The target is a Rap1a immunity protein domain-containing protein from Comamonas. Its site is a stretch of largely hydrophobic strands, bordered by helices that carry charged side chains. The binder is a 65-residue minibinder that meets this surface with two helices.

Target sequence: MKTFISILMLLACGAVAAQPAPKLNERLLRAALEDSLKDADSAKFKNIRYKPSEVGLWKMCGQVNAKNGYGAYSGFERFIGFAIKNQGEPLQYLVLSIGEAAESLCAKDGLN

Starting binder sequence: MSERERRARRARRLRRKEELARRLLEILRRESEEEGSDESTEFLKEVEALMKAFLKRARRRLKKQ

Computed backbone of the complex, before any changes:
């Protein structure tokens, strides 16, 4: 009995959750970080993770390392944000936070 | 590029971020109401707080110029 209900529930929700994320565009992601980093153009990324939220919207976590005010890289930090791609519109990113709060929120979503 | 042009570009970016943030919060609020769990409600509150703090800092930076 539980197995049939679980399978039906997964099928009803699976189409929304299965939508693939857009390919990463690092130039646009650097642009989204211009207000948060000293040198966003220098930014390097790794471990980019996505979680679908709604059609055209993904919760996004990753790590960023950019030059500080002395021109030196000081290490990767976690960030949290969103990727947004609506039909007929360009890809957009919004980065909410870099650092400790982003680490906590990304871990809560299993996107660490 | 002149300083005036650089400030204008930052102001346009801020306005676009504010519009996007409002739209995203509406979507997340709907998802939280549909899910109805305490975890989804707490996640929404944390994201809202971070978004508000980020935008407030950005507005302050524009005012100092």
């Amino acid at each position: 009995m539980k197995t049939f209900i679980s399978i039906l529930m997964l099928l009803a929700c699976g189409a929304v959750a299965a939508q693939p994320a857009p390919k990463l565009n690092e130039r646009l992601l650097r642009a989204a970080l211009e207000d948060s980093l000293k040198d966003a153009d220098s930014a390097k990324f790794k471990n980019i993770r996505y979680k679908p939220s709604e059609v055209g919207l993904w919760k996004m976590c990753g790590q960023v390392n950019a030059k500080n005010g002395y021109g030196a890289y000081s290490g990767f930090e976690r960030f949290i944000g969103f990727a947004i791609k609506n039909q007929g519109e360009p890809l957009q990113y919004l980065v909410l936070s870099i650092g400790e709060a982003a680490e906590s929120l990304c871990a809560k979503d299993g996107l660490n | 590029m002149s300083e005036r042009e650089r400030r204008a570009r930052r102001a346009r970016r801020l306005r676009r971020k504010e519009e996007l943030a409002r739209r995203l919060l509406e979507i997340l609020r709907r998802e939280s109401e549909e899910e109805g769990s305490d975890e989804s409600t707490e996640f929404l509150k944390e994201v809202e707080a971070l978004m508000k703090a980020f935008l407030k800092r950005a507005r302050r930076r524009l005012k100092k110029q």

All structures here are predicted, and every outcome is computed from their interfaces rather than measured.

At the start, the binder's first helix lays L20, L24, I27 and L28 across a patch that includes target L57, F82, I84 and L94. At one end, binder R13 and K17 face the target's acidic E34 and D35; at the other, binder R30 and E31 meet target E54 and S53. The second helix brings F43, E46, L50 and M51 against the region around target L96 and L105.

The first step, L24->K in the first helix, is predicted to impair binding. Leucine sits among target L57, F82, I84 and L94, whereas the lysine variant cannot be placed on the target with any confidence. The likely cause is the cost of burying a charge in a hydrophobic patch. L24 stays.

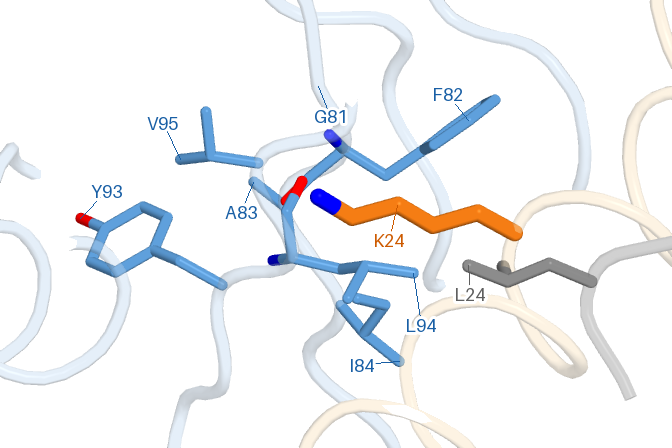
L24->K overlaid on the earlier design's pose, with the old side chain in gray, the new one in orange and target residues, including F82, I84 and L94, in blue. In every panel, a dashed line is a polar contact in that particular model; only those that persist from model to model count as bonds in the text.

With E46->I in the second helix, predicted binding is about the same. Glutamate rests against target L105 and forms a salt bridge with target K108. Isoleucine keeps only the L105 contact, and binder L50 loses its own contact with that leucine. The salt bridge appears dispensable in this design, but the mutation brings no advantage and is dropped.

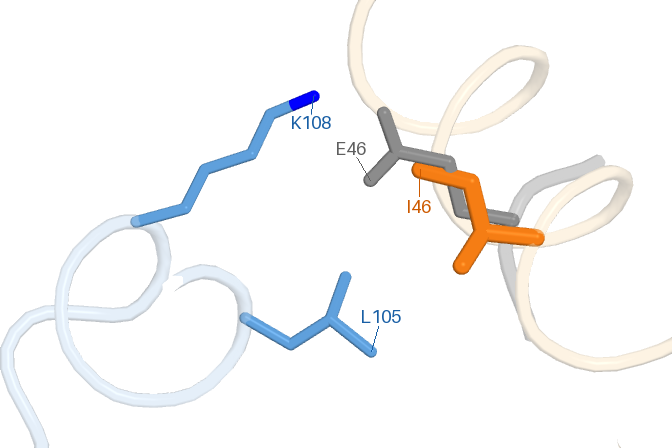
E46->I beside target L105 and K108.

R23->K, in the first helix, leaves predicted binding essentially unchanged. Arginine only grazes target N86 and E89, and lysine has no lasting contact. A swap that preserves charge at the rim of the interface probably has little to disturb. R23 is retained.

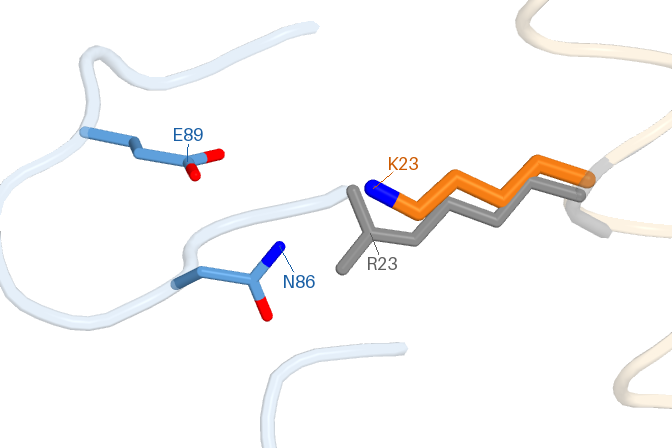
R23->K near target N86 and E89.

L50->E in the second helix makes no appreciable difference to predicted binding. Leucine lies against target S97 and L105, while glutamate hydrogen-bonds to S97. Binder L24 also loses contact with target L94. The new polar contact may offset the lost packing, and the starting design remains the best design so far.

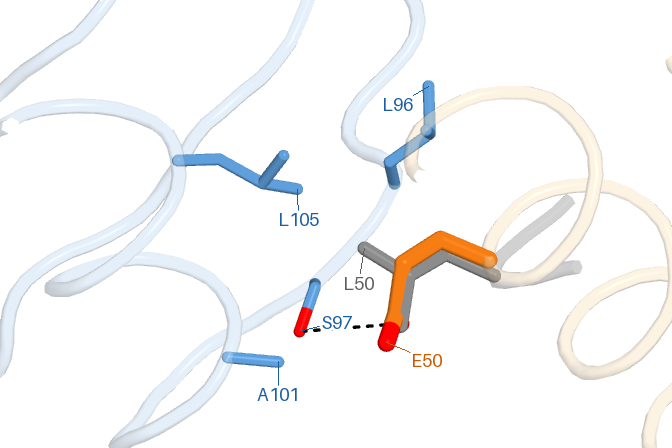
L50->E with target L96, S97, A101 and L105.

The next step, E46->Q, is predicted to neither improve nor impair binding. Glutamine still touches target L105 and replaces the salt bridge to target K108 with a hydrogen bond, while binder K17 gains packing against target A32. A neutral amide of similar shape seems an adequate substitute here, though it is not adopted.

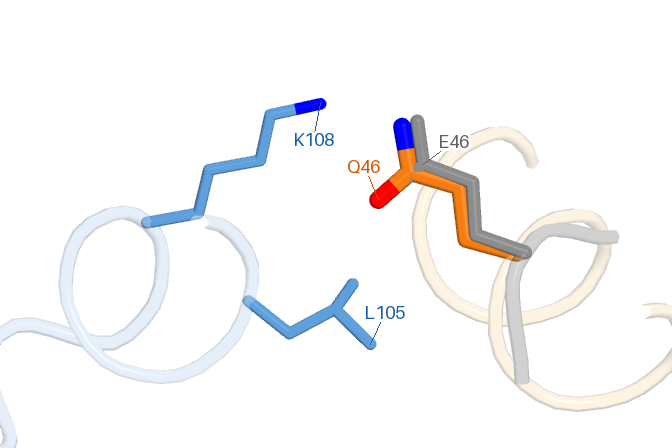
E46->Q beside target L105 and K108.

Predicted binding also holds level with E46->M. Methionine's flexible, nonpolar chain keeps the contact with target L105 but cannot pair with K108, and binder K17 no longer touches target L94. This again suggests that the starting design does not depend on a charge at this position. E46 stays.

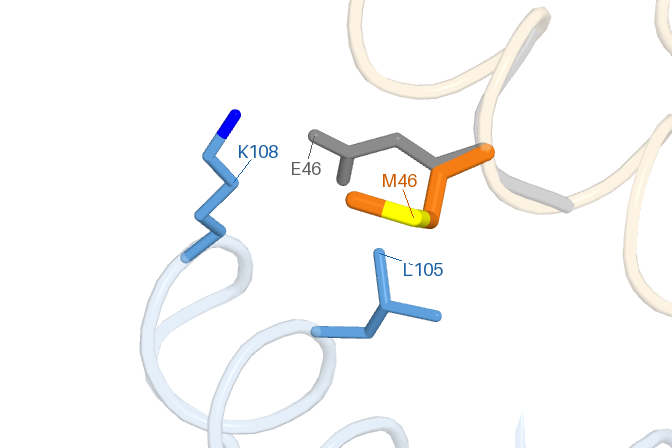
E46->M beside target L105 and K108.

R13->K, in the first helix, has little effect on predicted binding. Arginine's broad guanidinium group bridges to both target E34 and D35, whereas lysine pairs with E34 alone. The link to D35 is apparently not essential here, and the mutation is not carried forward.

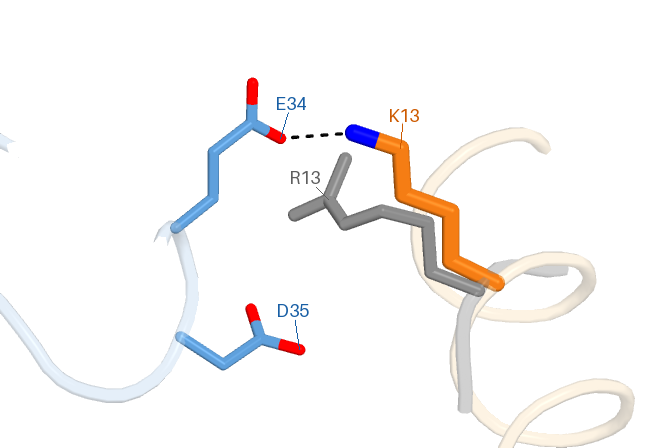
R13->K with target E34 and D35.

For R13->Q, the prediction is again no real change in binding. Glutamine gives up the salt bridges to target E34 and D35 and finds no stable partner, and binder E31 stops packing against target S53. Binder R61, however, now pairs with target D35, which may compensate. The starting design is still the best design so far.

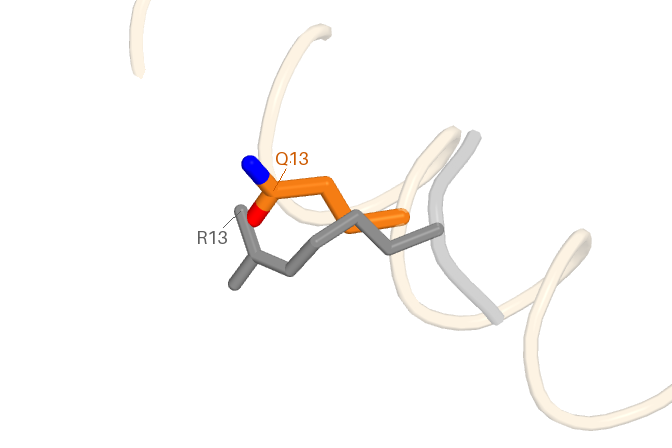
R13->Q with the old binder overlaid on the new pose and no target residue near enough to be drawn.

M51->T, in the second helix, is predicted to improve binding. Both side chains touch target L96, so the differences lie elsewhere. Binder F54 now packs against that same leucine, binder R10 forms a salt bridge with target D35, and binder K17 packs against target A32. Packing is lost between binder L24 and target L94, and between binder E31 and target S53. The smaller threonine may let the helices settle differently and make room for the F54 ring. This variant becomes the best design so far.

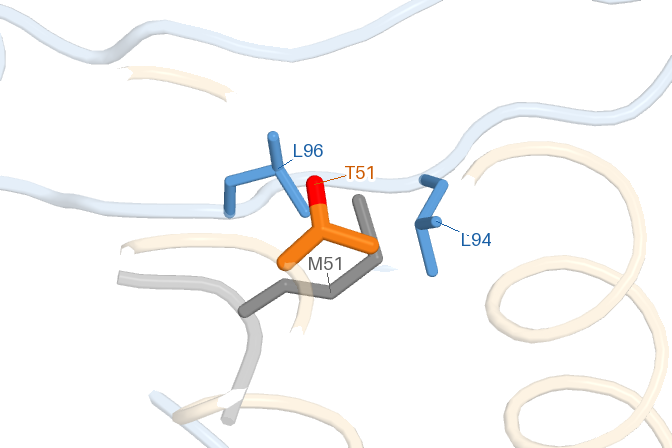
M51->T near target L94 and L96.

Added to that design, F43->Y in the second helix is predicted to improve binding greatly. Phenylalanine lies against target K59, L105 and D109. Tyrosine keeps those contacts, extends its packing to target K108 and hydrogen-bonds to K59 and D109. Its hydroxyl plausibly suits a spot where a hydrophobic surface is flanked by charges, since it adds polar bonding without giving up the ring. The gain comes even though binder L24 loses contact with target L57, and binder T51 with target L96. Y43 is carried forward with T51.

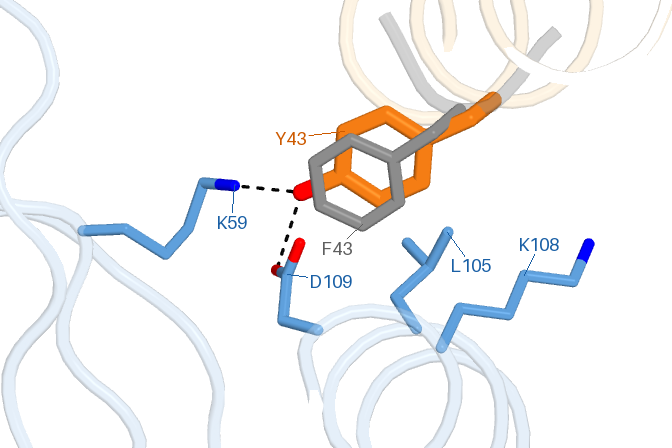
F43->Y among target K59, L105, K108 and D109.

R57->I, further along the second helix, is predicted to impair binding. Arginine only brushes target L96, and isoleucine makes no consistent contact, so the local contacts explain little. Elsewhere, binder R13, K17 and L24 lose packing against target E34, A32 and L96, respectively, although L24 regains target L57. The effect may be indirect, through a shift in how the binder sits. R57 is kept.

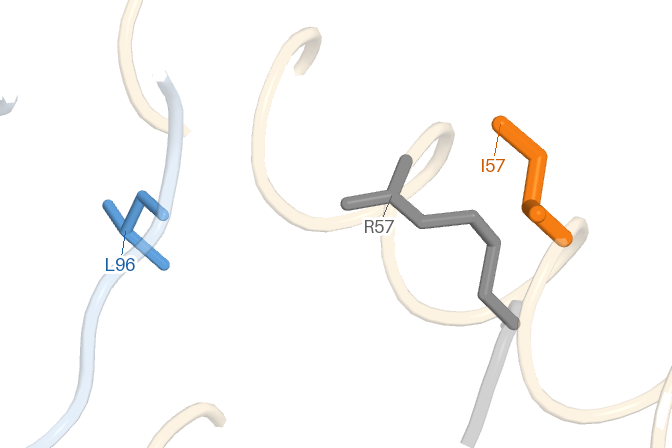
R57->I near target L96.

Impaired binding is also the prediction for R13->L. Arginine packs against target E34 and forms salt bridges with E34 and D35, none of which leucine retains. Binder R61 picks up target D35, as it does with glutamine at position 13. This time, though, binder K17 loses both its packing and its backbone hydrogen bond to target A32, and binder L24 leaves target L96. These further losses, or the changed background, may explain why leucine is costly where glutamine is tolerated. R13 stays.

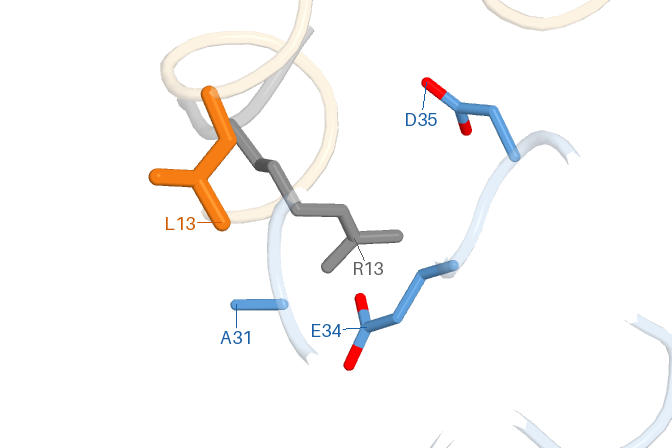
R13->L with target A31, E34 and D35.

E46->V is predicted to impair binding severely. Valine keeps the contact with target L105 and loses the salt bridge to K108. Binder R13, K17 and L24 lose packing against target E34, A32 and L96, while binder L24 and L28 gain target L57 and F82. The missing bridge alone is a poor explanation, because isoleucine, glutamine and methionine all go without it in the starting design. It may matter more now that binder Y43 also leans on target K108, or short, branched valine may suit this helix poorly. The steps do not separate these possibilities, and E46 is retained.

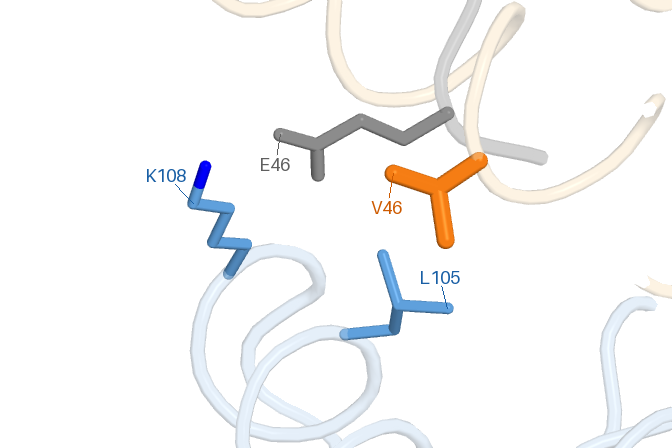
E46->V beside target L105 and K108.

In the first helix, R10->L is predicted to impair binding. In the best design so far, arginine makes only glancing contact with target D35, and leucine does likewise. Binder L24, Y43 and F54 lose packing against target L96, K108 and V95, while binder L24, L28 and E31 gain it against target L57, F82 and S53. These mixed changes give no clear cause, though removing a positive charge near an acidic patch could contribute. The mutation is discarded.

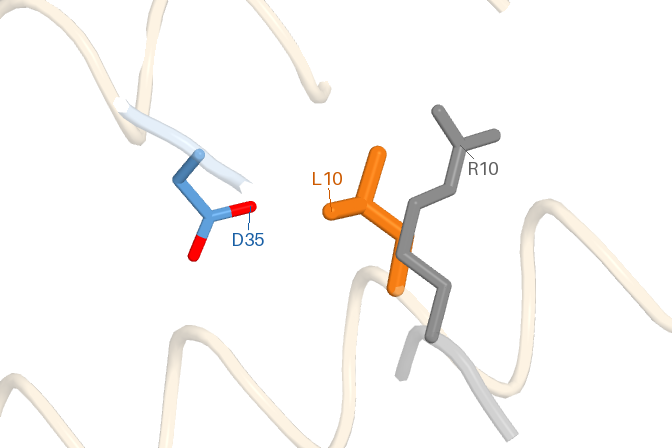
R10->L near target D35.

I27->P, also in the first helix, is predicted to improve binding. Isoleucine touches target E54 and L57, and proline touches only E54. Around it, binder L24, L28 and E31 gain packing against target L57, F82 and S53, and binder E31 no longer sits close to the like charge of target E54. Binder K17 and L24 lose packing against target A32 and L96. Proline usually strains or bends a helix, and here a local adjustment may ease the charge repulsion. The added packing is unlikely to be the whole reason, since it also appears with R10->L. P27 joins T51 and Y43 in the best design so far.

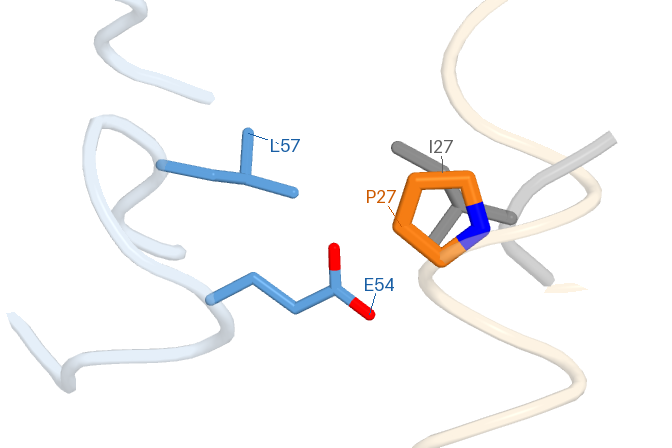
I27->P with target E54 and L57.

One helical turn further on, E31->Q is predicted to impair binding. Glutamate packs against and hydrogen-bonds to target S53, and in this design it also forms a salt bridge with target K59. Glutamine retains only the hydrogen bond. Binder L28 and L44 lose contact with target F82 and K59, while binder V47 gains target F82 and L105. The negative charge probably matters for holding K59, so E31 stays.

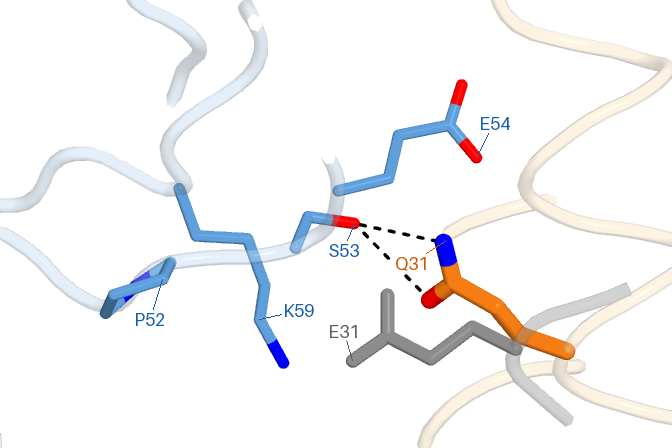
E31->Q with target P52, S53, E54 and K59.

The best design overall combines M51->T, F43->Y and I27->P. It is predicted to bind far better than the starting design, and its interface is modelled with confidence.

Final binder sequence: MSERERRARRARRLRRKEELARRLLEPLRRESEEEGSDESTEYLKEVEALTKAFLKRARRRLKKQ

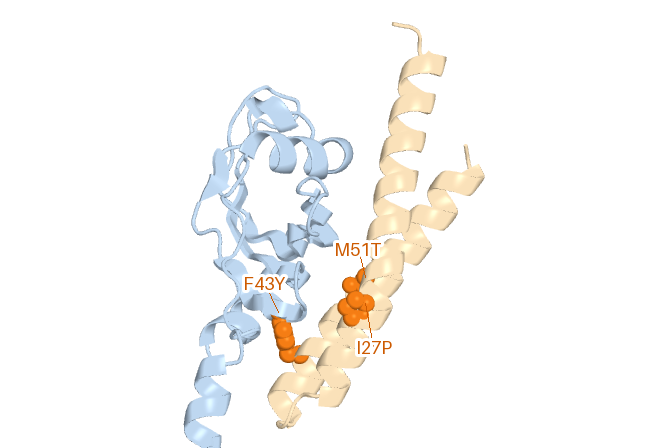
The whole final complex, with the target in pale blue, the binder in pale orange and the side chains that differ from the start as orange spheres.

For this target, the predictions favor a hydrophobic center with matched polar groups around it. Binder L24 and L28 cover the patch at target L57 and F82, while binder L50, T51 and F54 gather around target L96. Threonine is preferred to methionine at binder position 51, and position 50 tolerates glutamate in the starting design. The largest predicted gain comes from tyrosine at binder position 43, whose ring lies against target K59 and L105 and whose hydrogen bond to target D109 persists in the final complex.

At the edges, the predictions favor basic binder residues at 10, 13 and 17 near target E34 and D35, and acidic ones at 31 and 46 opposite target K59 and K108. Binder P27 is favored beside target E54, which also pairs with binder R30. The roles of binder K17, L28, R30 and F54 rest on modelled contacts alone, as none is mutated. The changes to avoid in the binder are lysine at 24, valine at 46, a neutral amide at 31, and aliphatic replacements for the arginines at 10, 13 and 57, even where the arginine hardly reaches the target. Tolerance predicted in one design, as at positions 13 and 46, needs checking again once other residues change.